Nanobody design against a Microbacterium DUF1905 domain-containing protein

This site posed a problem of mixed chemistry: exposed aromatic rings to cover, arginine and lysine side chains to accommodate, and backbone groups needing hydrogen-bond partners. The target was a DUF1905 domain-containing protein from Microbacterium, and the binder a 112-residue nanobody. All structures and outcomes were computed rather than measured, each effect resting on a model's assessment of the predicted interface.

Target sequence: MQIEFESAVTRWEKRVDDWFFATMPEEISLEIRELPAPQRGFGSLRVRARIGSSLWSTSIFFDGVAFVLPLKKAIRDAQGITEGDVVLVDLDIIDL

Starting binder: EVQLVESGGGLVQAGGSLRLSCVASGIDSDLIWVAWYRQPPGNERDWVATILFDNAQYADSVKGRFTVSRDNAKNTLYLQMNSLEPEDTATYYCWDHWDEIWGQGTLVTVSS

Numbering is sequential along each chain, not by an antibody scheme. Initially, the binder's CDR1 residue Trp33 lay across target Ser59, Ile60, Phe61 and Pro70. CDR2 and nearby framework residues held the target's Gln39–Phe42 loop, while CDR3 reached target Trp19, Ser57–Ser59 and Lys72. Each variant was compared with the parent sequence, meaning the best design up to that point.

1. With I32N/W98F, predicted binding to the target rose. In CDR1, Asn32 touched target Trp19 as isoleucine had. In CDR3, the smaller Phe98 ring kept contact with target Trp19, Pro70 and Lys72, but its backbone hydrogen bond moved from Lys72 to Thr58. Binder Phe53 also reached Trp19. The loops may have settled more comfortably, although neither change was tested alone. This variant became the parent sequence.

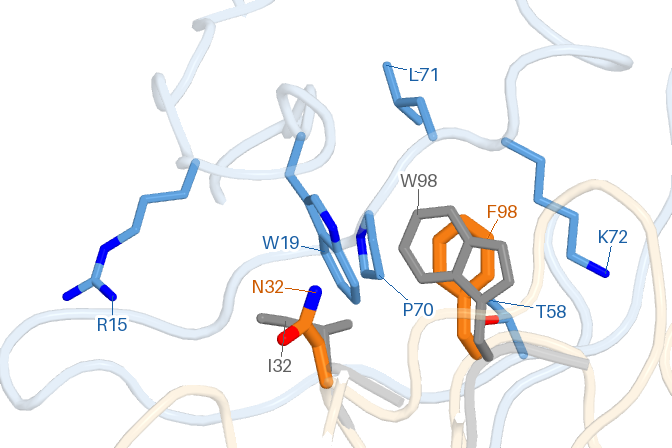
W98F and I32N near target Trp19, Thr58, Pro70 and Lys72, with old side chains gray, new ones orange and target residues blue. Throughout, dashed lines are the polar contacts of just the one model drawn; the text follows the consensus of the predictions, so the two can differ.

2. Carrying D30N/N55S, the binder was predicted to bind like the parent sequence. Neutralizing CDR1 position 30 removed a like-charge pairing with target Asp17, and Ser55 in CDR2 still lay against target Phe42. Binder Asn32 gained a hydrogen bond to Asp17, and binder Asp54 a salt bridge to target Arg15. These favorable-looking contacts brought no clear benefit, and the parent stayed.

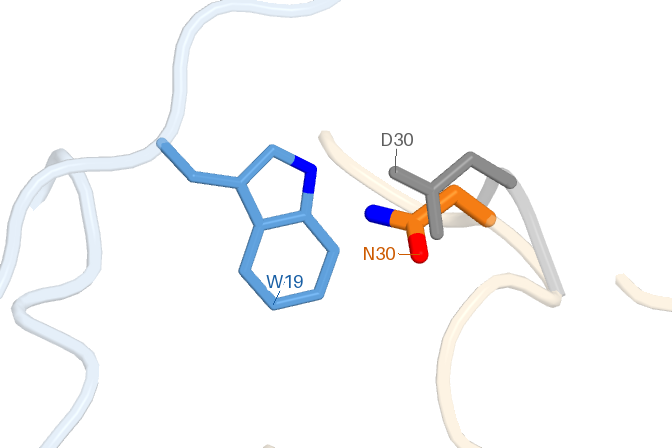
D30N beside target Trp19.

3. Modelled binding with T50S/F98W worsened sharply. Ser50 in CDR2 kept threonine's hydrogen bond to the target Arg40 backbone and its contact with Phe42, and Trp98 kept phenylalanine's partners. Binder His97 lost contact with Arg40, but such modest differences did not explain so large a drop.

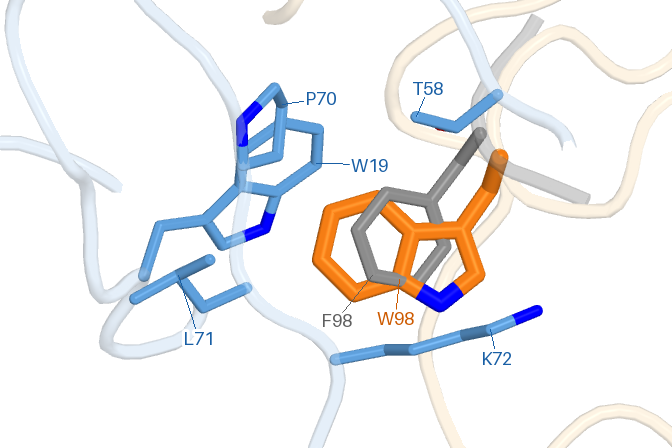
F98W among target Trp19, Thr58, Pro70, Leu71 and Lys72.

4. Within the binder, the D30E/F98R changes did not appreciably alter predicted affinity. Glu30 reached target Val16 and formed a backbone hydrogen bond with Asp17, still close to its like charge. Arg98 gave up the packing on target Trp19, Pro70 and Lys72 and only grazed Ser57. Binder His97 left target Arg40 and Ser59 for Trp19, perhaps compensating. The parent was retained.

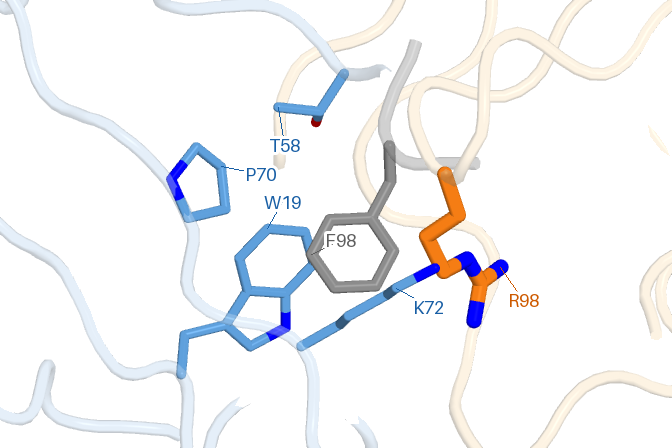
F98R with target Trp19, Thr58, Pro70 and Lys72.

5. The L52A/F98I variant showed reduced binding in the prediction. In CDR2, Leu52 had spanned target Phe42 and Phe61, whereas alanine reached only Phe42. Ile98 kept target Trp19 and Lys72 but lost Pro70. Thinner hydrophobic coverage was a plausible cause, though the two losses could not be separated.

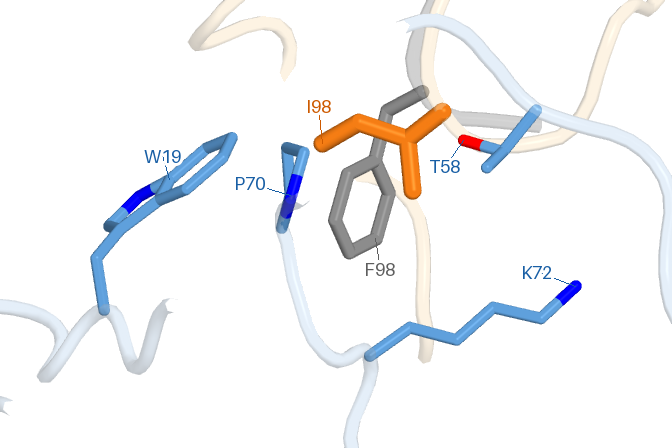
F98I with target Trp19, Thr58, Pro70 and Lys72.

6. It seemed from the model that I51Y/H97N left affinity where it was. Ile51 in CDR2 had only brushed target Phe42, and tyrosine found no lasting partner. Asn97 lost histidine's packing on target Arg40 and hydrogen bond to Ser59, while binder Phe53 picked up target Phe21 and Phe61. The histidine contacts were apparently replaceable, but the parent stayed.

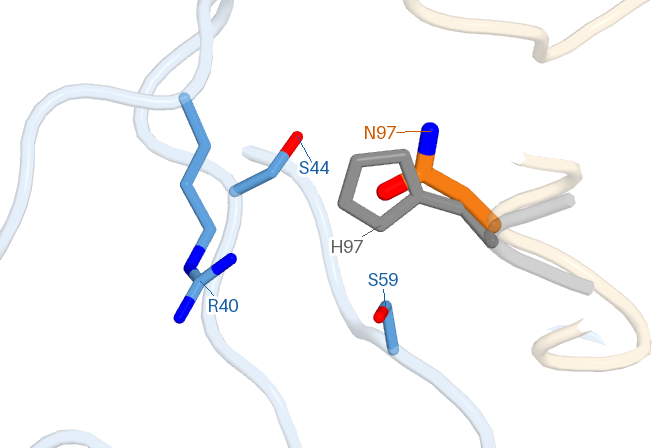
H97N near target Arg40, Ser44 and Ser59.

7. With W33L/L52I, predicted binding dropped steeply, and the model could no longer place the binder reliably. Trp33 had covered target Trp19, Ser59, Ile60, Phe61 and Pro70, a surface probably too broad for leucine. Isoleucine branches closer to the backbone than leucine and may also have fitted poorly against target Phe42 and Phe61.

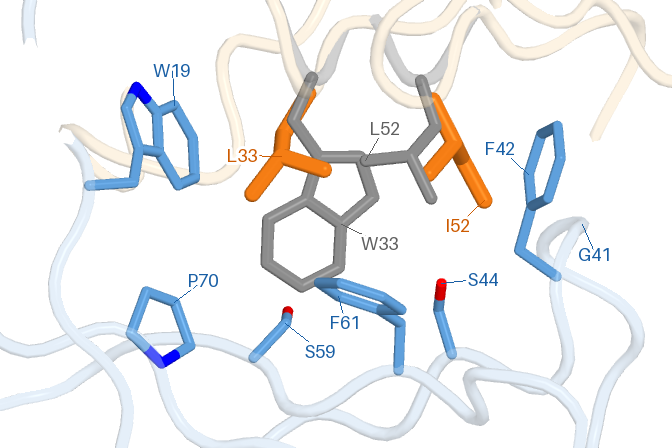
W33L and L52I laid onto the parent's pose, near target Trp19, Phe42, Ser59, Phe61 and Pro70.

8. Carrying D30L/T50G, the binder was predicted to bind worse than the parent sequence. Leu30 replaced the repulsion from target Asp17 with simple packing. Gly50, with no hydroxyl, lost the hydrogen bond to the target Arg40 backbone and most contact with Phe42, and binder His97 also left Arg40. Since other changes at position 30 had been tolerated, glycine was the likelier cause.

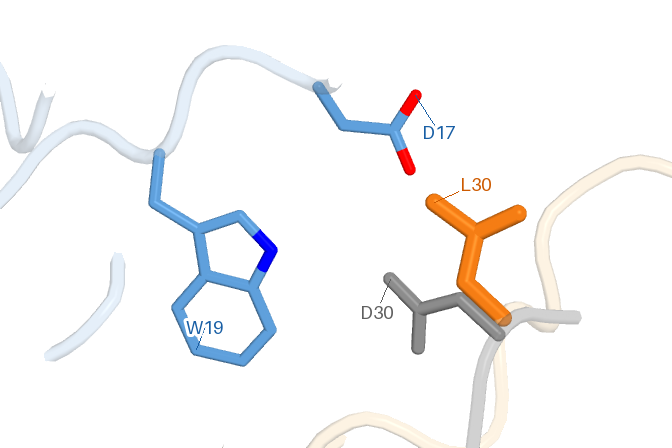
D30L beside target Asp17 and Trp19.

9. Computed binding with D30E/F98D worsened. Glu30 again touched target Val16 near Asp17, while Asp98 barely reached target Trp19, Thr58 and Lys72. Only position 98 differed from variant 4, so aspartate fared worse there than arginine despite the nearby lysine. A short carboxylate may have been costly to shield from water beside Trp19.

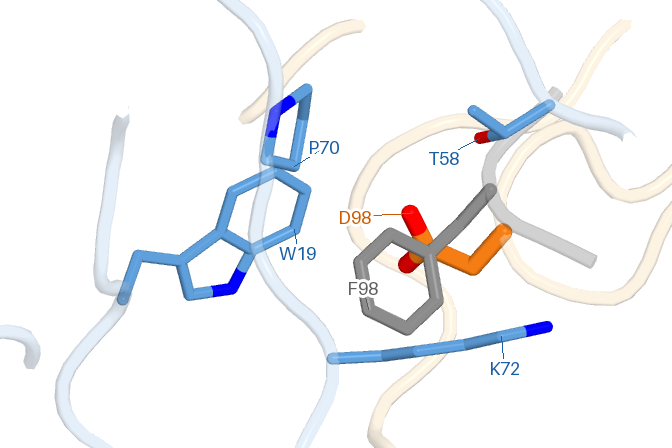
F98D with target Trp19, Thr58, Pro70 and Lys72.

10. The T50P/L52Q changes greatly decreased the binder's predicted affinity. Pro50 still touched target Phe42 but could not donate a hydrogen bond to the Arg40 backbone. Binder framework residues Tyr37 and Trp47 lost their hydrogen bonds to Arg40 too, although Trp47 found the target Gln39 backbone. Gln52 put a polar amide against target Phe42 and Phe61. Both the disrupted network and that mismatch probably mattered.

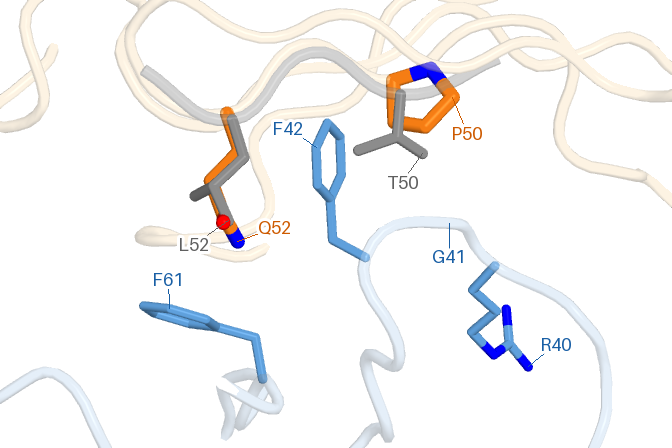
T50P and L52Q with target Arg40, Gly41, Phe42 and Phe61.

11. The F53P/D99A variant showed far weaker predicted binding, with no dependable placement on the target. In the parent, Phe53 of CDR2 had rested on target Trp12, Lys14 and Trp19, and Asp99 of CDR3 had formed a salt bridge with target Lys72. Removing either the ring or the charge could have been responsible, as could proline's constraint on the loop.

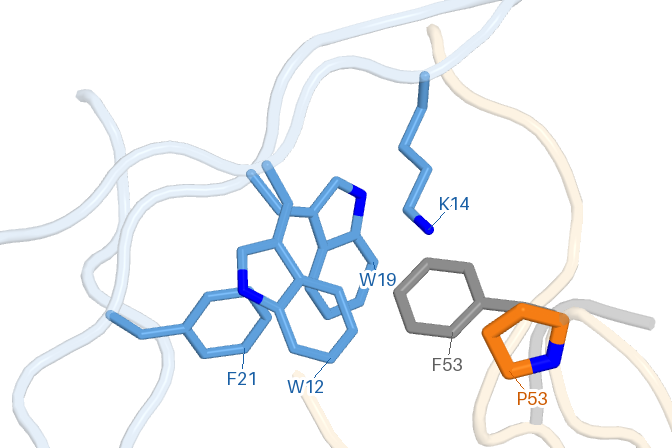
F53P laid onto the parent's pose, near target Trp12, Lys14, Trp19 and Phe21.

12. F98L/E100Q appeared to leave predicted affinity higher. Leu98 no longer packed on target Lys72 but kept Trp19, Pro70 and the backbone hydrogen bond to Thr58. Its CDR3 neighbor Gln100 exchanged glutamate's salt bridge with target Arg46 for hydrogen bonds to Ser59 and the Thr58 backbone. An amide, able to donate as well as accept, may have suited this strand better, though the credit belonged to the pair. This variant became the parent sequence.

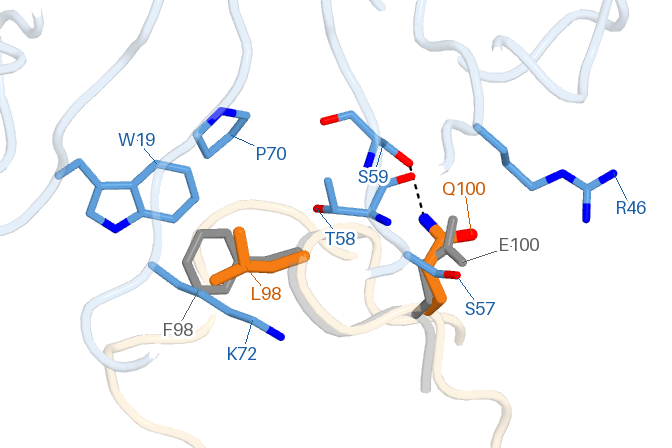
F98L and E100Q with target Trp19, Arg46, Ser57, Thr58, Ser59 and Pro70.

13. With T50W/Q57M, binding dropped in the model. Trp50 spread over target Gln39 through Phe42 but lost the hydrogen bond to the Arg40 backbone, and binder Tyr37 and Trp47 lost theirs to Arg40. In CDR2, Met57 could not reproduce glutamine's hydrogen bond to the target Phe42 backbone. Extra bulk apparently failed to replace these polar contacts.

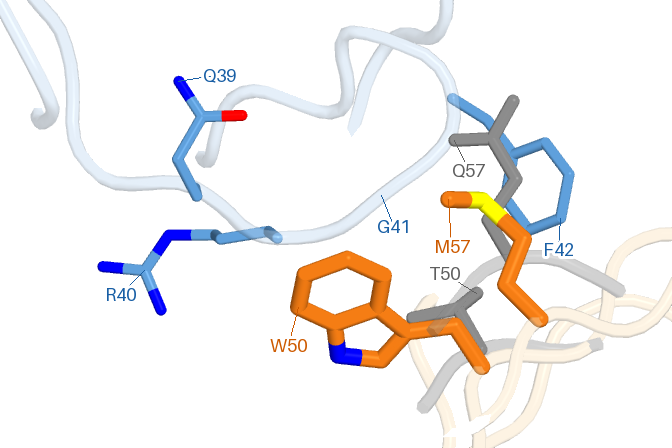
T50W and Q57M along target Gln39, Arg40, Gly41 and Phe42.

14. Carrying I51T/F53L, the binder was expected to bind like the parent sequence, which was kept. Thr51 remained at the fringe of target Phe42. Leu53 lost target Arg15 but still covered Trp12 and Trp19, suggesting that a nonaromatic hydrophobic side chain could serve there.

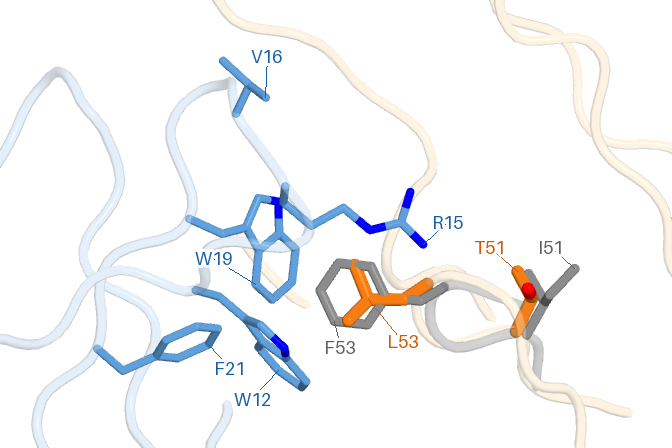
F53L and I51T, with target Trp12, Arg15, Val16, Trp19 and Phe21.

15. Predicted binding with W33Y/F53P worsened greatly. Of tryptophan's partners, Tyr33 retained only target Phe61. Pro53 left target Trp12 and Trp19, just grazing Arg15, and binder Trp47 came away from target Gln39 and Arg40. The damage echoed variants 7 and 11, but again could not be assigned to one position.

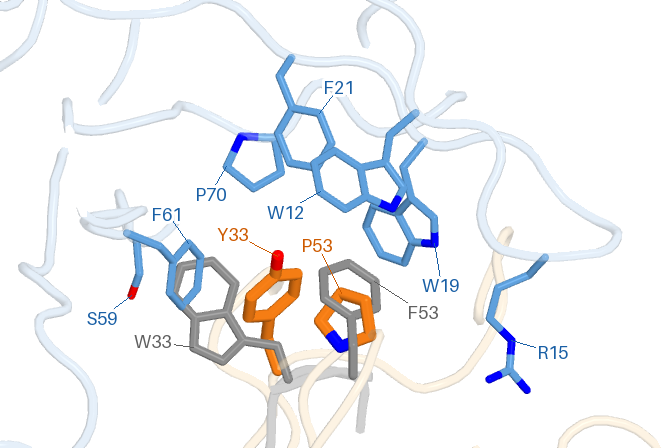
W33Y and F53P near target Trp12, Arg15, Trp19, Phe61 and Pro70.

16. The F53Y/H97Y changes did not appreciably alter modelled affinity. Tyr53 kept target Trp12, Arg15 and Trp19. Tyr97 hydrogen-bonded to the target Arg40 backbone and paired its own backbone with that of Ser59. Binder Trp47 meanwhile lost its bond to Arg40, so gains and losses may have cancelled. The parent stayed.

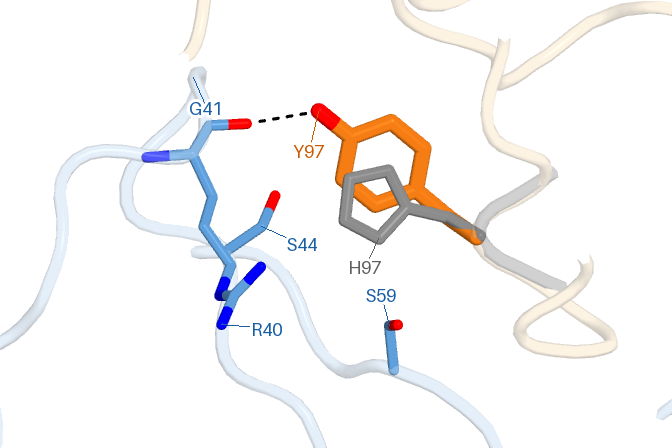
H97Y near target Arg40, Gly41, Ser44 and Ser59.

The best design was variant 12, carrying I32N/W98L/E100Q relative to the start. It was predicted to bind far better than the starting binder, with a confidently modelled interface.

Final binder: EVQLVESGGGLVQAGGSLRLSCVASGIDSDLNWVAWYRQPPGNERDWVATILFDNAQYADSVKGRFTVSRDNAKNTLYLQMNSLEPEDTATYYCWDHLDQIWGQGTLVTVSS

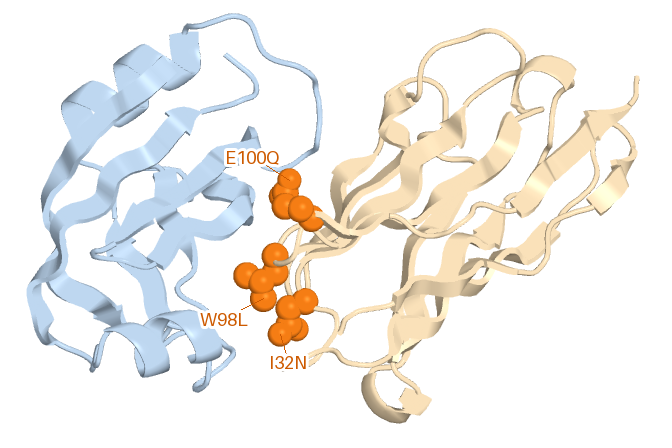
The final complex, with the target pale blue, the binder pale orange and side chains differing from the start as orange spheres.

The predictions favored a broad ring at binder position 33, with tryptophan covering the target surface from Trp19 to Phe61 and Pro70. They favored leucine at 52 against target Phe42 and Phe61, and phenylalanine, tyrosine or leucine at 53 against Trp12 and Trp19. The target's Arg40 loop was best served by hydrogen bonds from binder Tyr37, Trp47, Thr50 and Gln57. In CDR3, the preferred combination was Leu98 on target Trp19 and Pro70, Asp99 paired with Lys72, and Gln100 along Thr58 and Ser59. Binder positions 30, 51, 55 and 97 appeared more tolerant.

Because changes came in pairs, individual assignments remained inferences. On that basis, the predictions argued against shrinking binder Trp33, replacing Thr50 or Leu52, and placing proline at 53 or aspartate at 98.